# Fitting a Helical Minibinder to a Competence Protein

An arginine sits on a loop of a Cupriavidus competence protein, facing a cluster of acidic side chains on our 63-residue minibinder.

Target sequence: MSSLPRRPDPFVDHLLELMAPLAARIGPIAAKRMFGGHGLFYDGLMFGLISDGRCYLKADAVTLPRFEAQGCEPFRYRSSGKEVALRHYLSLPAQCLESPGEMEPWARAAVEATLRLANAVPAKRRPAAKNAAKNAAKKAATTAVARRRNANT

Starting binder: SDDDDSKKKFKEMLKGLMKLILKMMSRSEEKFKNGEISEKTYKKLQEMYEDLFEALLEAWYQD

A model of the two together, with the target as the first chain:
């Protein structure tokens, strides 16, 4: 069983704090525990990962040149004595850890890259768009029910 | 519960597929070094395997 309860991790908590202004504008950002680290999720899509005290953000053809201009490096996954470069996950530019304002354009770029990639996949592989619509519908329904009850008092 | 057992079996399958991808990447590298495939074919295979590995990793962390 690989699904364990989430443990406190100060670095993960700090990253989420730095991304809080973005999350306030676009919706919740969550960290989910991985073996050896965490994944960062927006609306069910992974846009980042955290491993060995380092953060890596999802990039696509649109955003990859920006990460490369900063000297960012791909995440290297290790298993069974082999290493794989995940060329769509680039190390976080160092200035991002200084403030939410420095973090926001990069975290936004990662979320946008993830959304573009999800839209390029065949329909049965677009869980993010479906989840986003479902969550929005749930929020709208909950709000409408609450307002209706208040109006009827 | 039965739902938890199904997720565990699915995640074990994903792990197996990721390990297979690593093995296939090693094999295509050997074929390139041995002159059995061109540099163009090798680069295309490596990109395909990396994309598959990434997709499997992302599936591992979804529901």
């Amino acid at each position: 069983m690989s699904s364990l309860p989430r443990r406190p991790d100060p670095f993960v908590d700090h990253l989420l704090e730095l991304m809080a202004p973005l999350a306030a504008r676009i919706g919740p950002i969550a960290a989910k525990r991985m073996f050896g680290g965490h994944g960062l999720f927006y609306d069910g899509l992974m846009f980042g990962l955290i491993s060995d005290g380092r953060c890596y953000l999802k990039a696509d053809a649109v955003t990859l040149p920006r990460f490369e201009a900063q000297g960012c490096e791909p995440f290297r996954y290790r298993s069974s004595g082999k290493e794989v470069a995940l060329r769509h996950y680039l190390s976080l530019p160092a200035q991002c850890l200084e403030s939410p304002g420095e973090m926001e354009p990069w975290a936004r770029a990662a979320v946008e890259a993830t959304l573009r990639l999800a839209n390029a996949v065949p329909a049965k592989r677009r869980p993010a768009a479906k989840n986003a619509a479902k969550n929005a519908a749930k929020k709208a329904a909950t709000t409408a029910v609450a307002r209706r009850r208040n109006a009827n008092t | 519960s039965d739902d938890d057992d199904s997720k565990k079996k699915f995640k074990e399958m994903l792990k197996g597929l990721m390990k297979l991808i690593l093995k296939m990447m090693s094999r295509s590298e050997e074929k390139f070094k041995n002159g059995e495939i061109s540099e163009k074919t090798y680069k295309k295979l490596q990109e395909m395997y990396e994309d598959l590995f990434e997709a499997l990793l992302e599936a591992w962390y979804q529901d």

That arginine is target R87, which forms salt bridges with binder E50 and D51. Further along the binder's second helix, E54 and E58 pair with target K58. All structures and outcomes here come from computation, with nothing measured at the bench. Each step modifies the baseline, the best design so far.

## Step 1: S26->E/L57->F

Problem: Does S26->E/L57->F make the association less stable?

Solution: No, it is predicted to become more stable, making this the baseline. Binder S26 and L57 only graze the target. As the pose shifts, E26 forms a salt bridge with target K82, and F57 nestles against target L49, F75, Y77 and L86. Either the charge pair or the larger hydrophobic surface could be responsible.

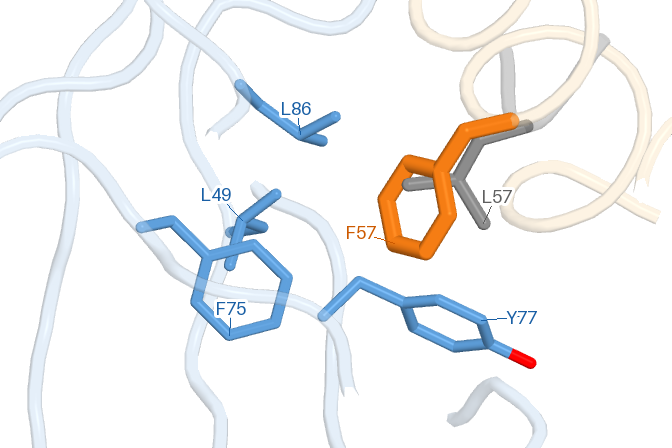
L57->F beside target L49, F75, Y77 and L86, with the old side chain gray, the new one orange and target residues blue. Throughout, dashed lines are the polar contacts of just the one model drawn; only those that persist from model to model count as bonds in the text.

## Step 2: E54->K

Problem: Keep, cut or indifferent on E54->K?

Solution: Cut; predicted binding worsens sharply. Binder E54 hydrogen-bonds to the target's R87 and H88 backbone and to the H88 side chain. Lysine cannot accept those bonds and brings positive charge to a basic patch, which may explain why no reliable pose emerges.

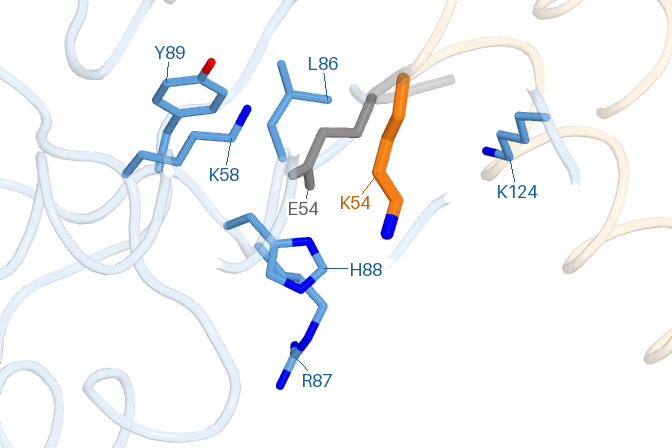
E54->K near target K58, R87, H88 and Y89.

## Step 3: F57->I

Problem: Does F57->I undermine what the baseline does well?

Solution: Yes, modelled binding weakens. The pose moves, and isoleucine keeps no consistent hold on the target's hydrophobic patch. Since leucine also makes little contact here, the ring's reach seems to matter.

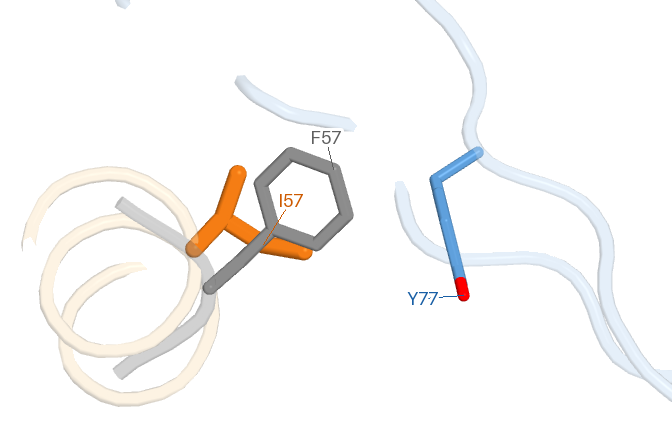
F57->I near target Y77, with the old binder overlaid on the new pose.

## Step 4: E50->V/A59->Q/Q62->E

Problem: What is the expected effect of E50->V/A59->Q/Q62->E?

Solution: It is expected to diminish binding, and the pose becomes uncertain. Valine cannot preserve binder E50's salt bridge to target R87. Binder Q62, which rests on target F41 and M46, gains a charge, while A59 has no stable contact to lose. The blame cannot be divided.

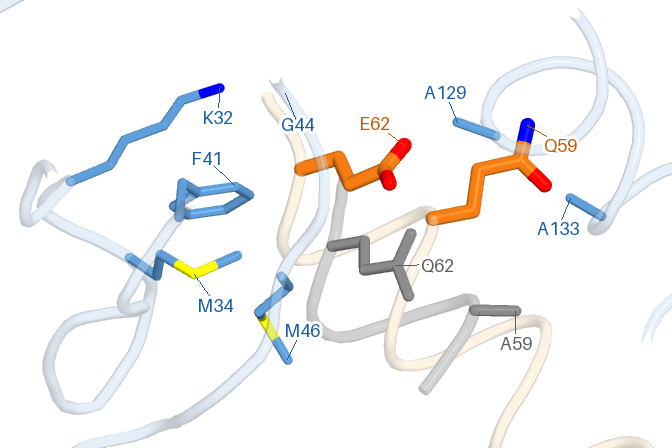
Q62->E and A59->Q near target F41, M46, A129 and A133.

## Step 5: E54->H

Problem: How does binding shift, if at all, with E54->H?

Solution: The prediction shifts far downward, leaving no trustworthy pose. Histidine can hydrogen-bond but lacks glutamate's shape and negative charge. Together with the lysine result, this suggests the target's loop needs the carboxylate.

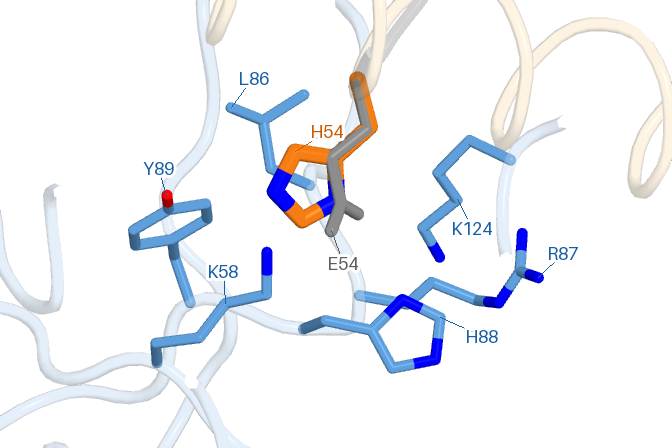
E54->H overlaid on the baseline pose, near target K58, R87, H88 and Y89.

## Step 6: E50->D/E58->R

Problem: Does E50->D/E58->R destabilize the association?

Solution: Yes, greatly, in the prediction, and the binder's placement is unresolved. Binder E58 pairs with target K58 and hydrogen-bonds to target Y89, so arginine probably introduces repulsion. The shorter D50 might also struggle to reach target R87.

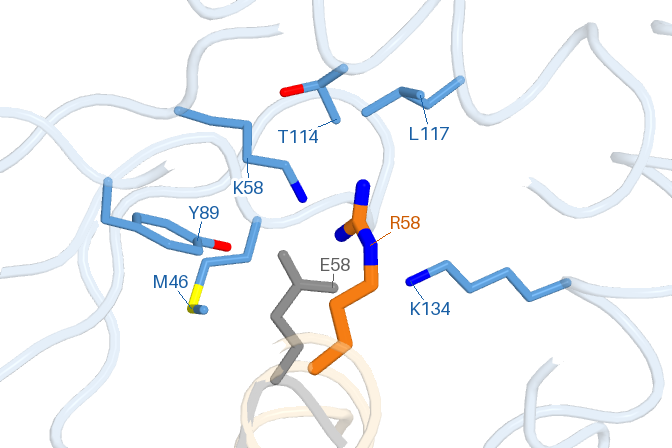
E58->R overlaid on the baseline pose, near target K58 and Y89.

## Step 7: Y61->L/D63->K

Problem: What is the call on Y61->L/D63->K?

Solution: Indifferent; predicted binding is flat, so the baseline stays. Binder L61 retains contact with target M34 and M46 but loses tyrosine's hydrogen bonds to the target backbone. K63 gives up only glancing contacts. The tyrosine looks dispensable.

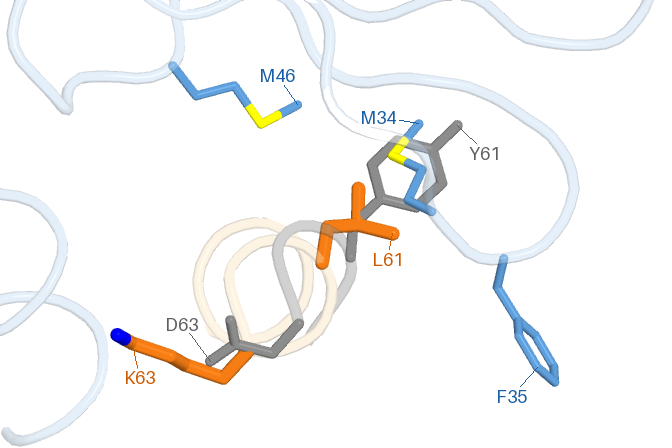
Y61->L and D63->K near target M34, F35 and M46, with the old binder overlaid on the new pose.

## Step 8: F10->Y/D51->E/F53->Y

Problem: Does F10->Y/D51->E/F53->Y undercut the baseline?

Solution: Yes, computed binding falls, with no dependable pose. Binder F53 lies against target Y77, V84 and L86, where a hydroxyl may fit poorly. Lengthening binder D51 could disturb its bridge to target R87, while binder F10 has no regular partner. No single cause is isolated.

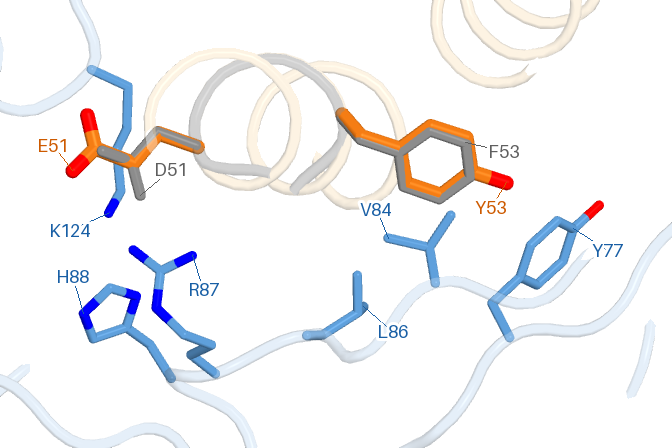
F53->Y and D51->E overlaid on the baseline pose, near target Y77, V84, L86 and R87.

## Step 9: W60->Y

Problem: In short, what should W60->Y do?

Solution: It is expected to enhance binding and becomes the baseline. Both rings lean on target F35. Elsewhere, binder F10, L17 and M48 gain contacts with target A133, A141 and T143, respectively, while binder M18 and Y61 lose some. The smaller ring may let the binder settle against the target's alanine-rich helix.

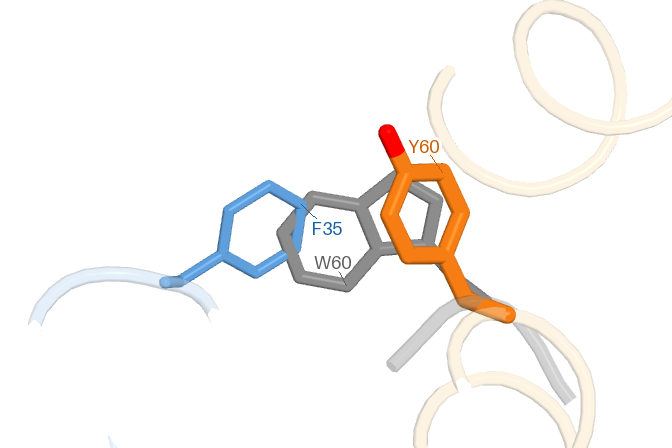
W60->Y beside target F35, with the old binder overlaid on the new pose.

## Step 10: Q62->A

Problem: Which way, if any, does Q62->A move binding?

Solution: The prediction holds level, and the baseline stands. Binder Q62 presses on target F41 and A129, which alanine merely brushes. Those contacts apparently contribute little.

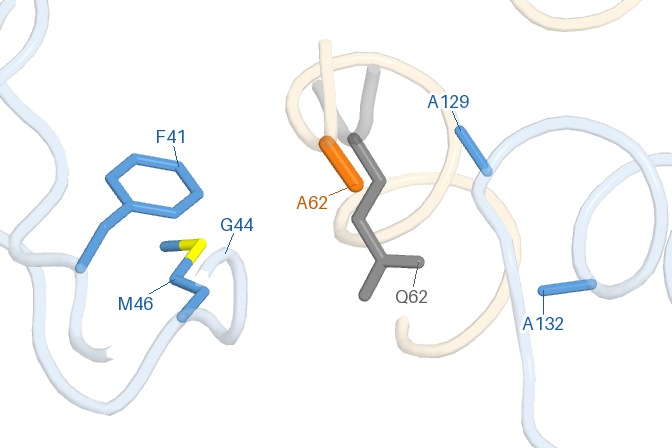
Q62->A near target F41 and A129.

## Step 11: K23->S

Problem: Does K23->S make the complex less stable?

Solution: No, modelled stability is about the same, and the substitution is set aside. Neither side chain at this first-helix position engages the target consistently.

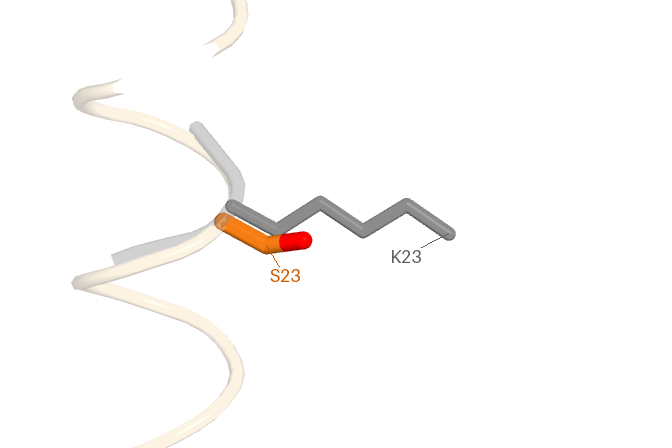
K23->S, with no target residue close enough to draw.

## Step 12: Y61->N

Problem: Keep, cut or indifferent on Y61->N?

Solution: Indifferent; expected binding is unchanged, as is the baseline. Asparagine still meets target M34 but loses tyrosine's packing and backbone hydrogen bond with target F35. A new salt bridge between binder E47 and target R87 may compensate.

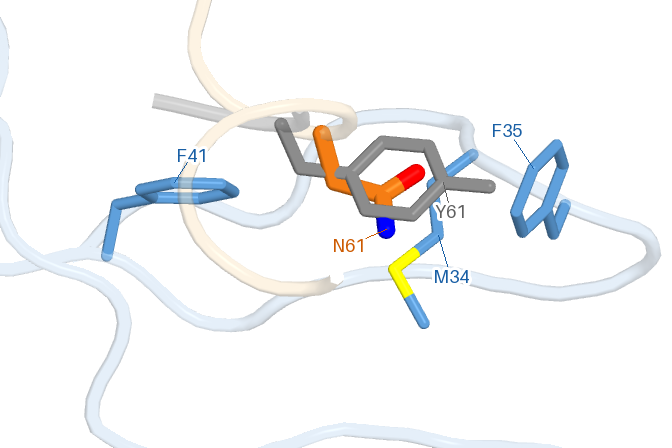
Y61->N near target M34, F35 and F41.

## Step 13: E47->K/L56->Y

Problem: Does E47->K/L56->Y undermine the baseline's strengths?

Solution: Yes, predicted binding declines. Binder K47 puts a like charge beside target R87, and Y56 loses leucine's contact with target A140. The pose shifts, pulling binder F10 and L17 off the alanine-rich helix. Repulsion, bulk or both could be at fault.

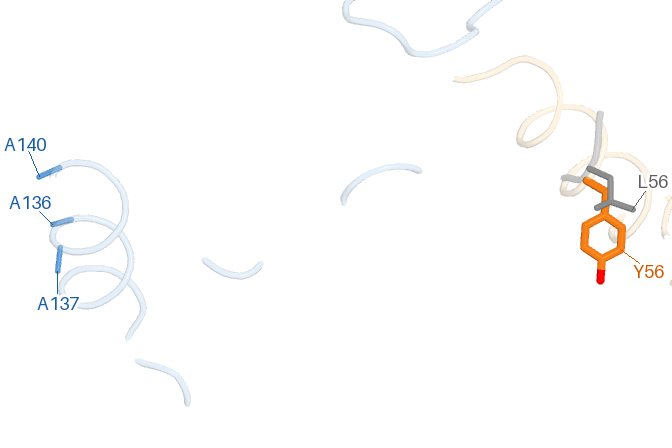
L56->Y near target A136, A137 and A140.

## Step 14: Y61->G

Problem: What effect should we expect from Y61->G?

Solution: It is expected to strengthen binding and is carried forward. Glycine only skims the target, but binder M18 and F57 now reach target F35, tyrosine's former partner. Removing the side chain may open room that leucine and asparagine do not.

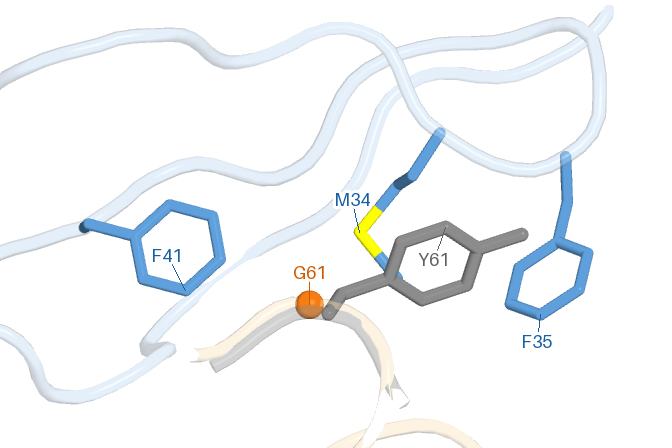
Y61->G near target M34, F35 and F41.

## Step 15: K23->S/M25->L/E29->K

Problem: Does binding shift with K23->S/M25->L/E29->K?

Solution: It shifts upward in the prediction, and all three join the baseline. Binder L25 sits on target V84 as methionine does, S23 grazes target K82, and position 29 still has no lasting contact. K23->S alone is neutral in step 11, and these contacts do not explain the gain.

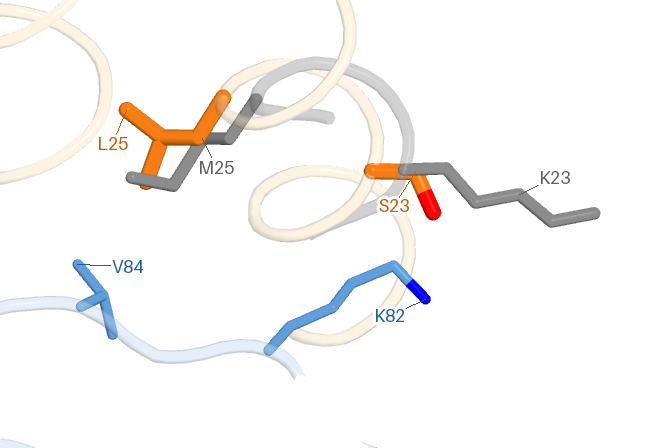
M25->L and K23->S near target K82 and V84.

## Step 16: Q46->K/E47->D/Q62->A

Problem: Does Q46->K/E47->D/Q62->A loosen the association?

Solution: No, computed stability is similar, so the baseline remains. Binder D47 adds a salt bridge and a backbone hydrogen bond with target R87. Binder position 46 stays disengaged and position 62 marginal. The extra bonds bring no net gain in this combination.

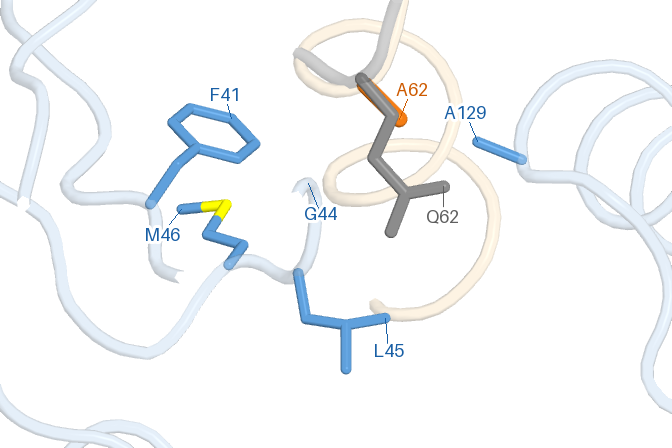
Q62->A near target F41, G44, L45, M46 and A129.

## What this target wants

The best design comes from step 15 and carries K23->S/M25->L/S26->E/E29->K/L57->F/W60->Y/Y61->G. It is predicted to bind far better than the starting design, with a confidently modelled interface.

Final binder: SDDDDSKKKFKEMLKGLMKLILSMLERSKEKFKNGEISEKTYKKLQEMYEDLFEALFEAYGQD

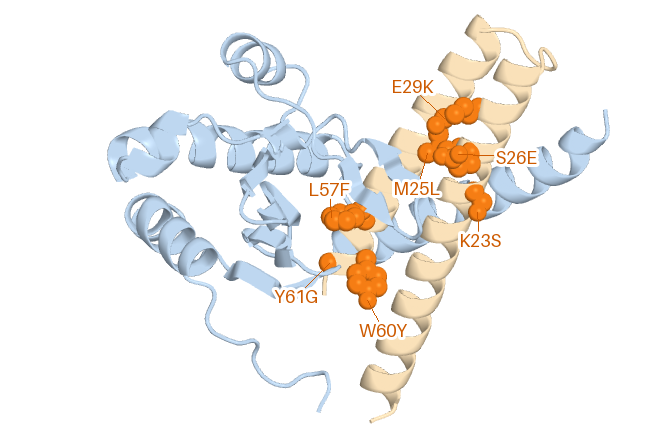
The final complex, with the target pale blue, the binder pale orange and side chains that differ from the start as orange spheres.

The predictions favor an acidic stripe on the binder's second helix: E50 and D51 facing target R87, and E54 and E58 facing target K58, H88 and Y89. The evidence is clearest for E54, since the others change only in combinations.

They also favor aromatic packing alongside that stripe, with binder F53 and F57 against target Y77 and L86. Binder position 60 does better with tyrosine than tryptophan beside target F35, and position 61 does best with glycine. Hydrophobic binder residues F10, L17, M48, L52 and L56 line the target's alanine-rich helix.

Avoid replacing binder E54 or shrinking F57, and be wary of positive charge facing target K58 or R87.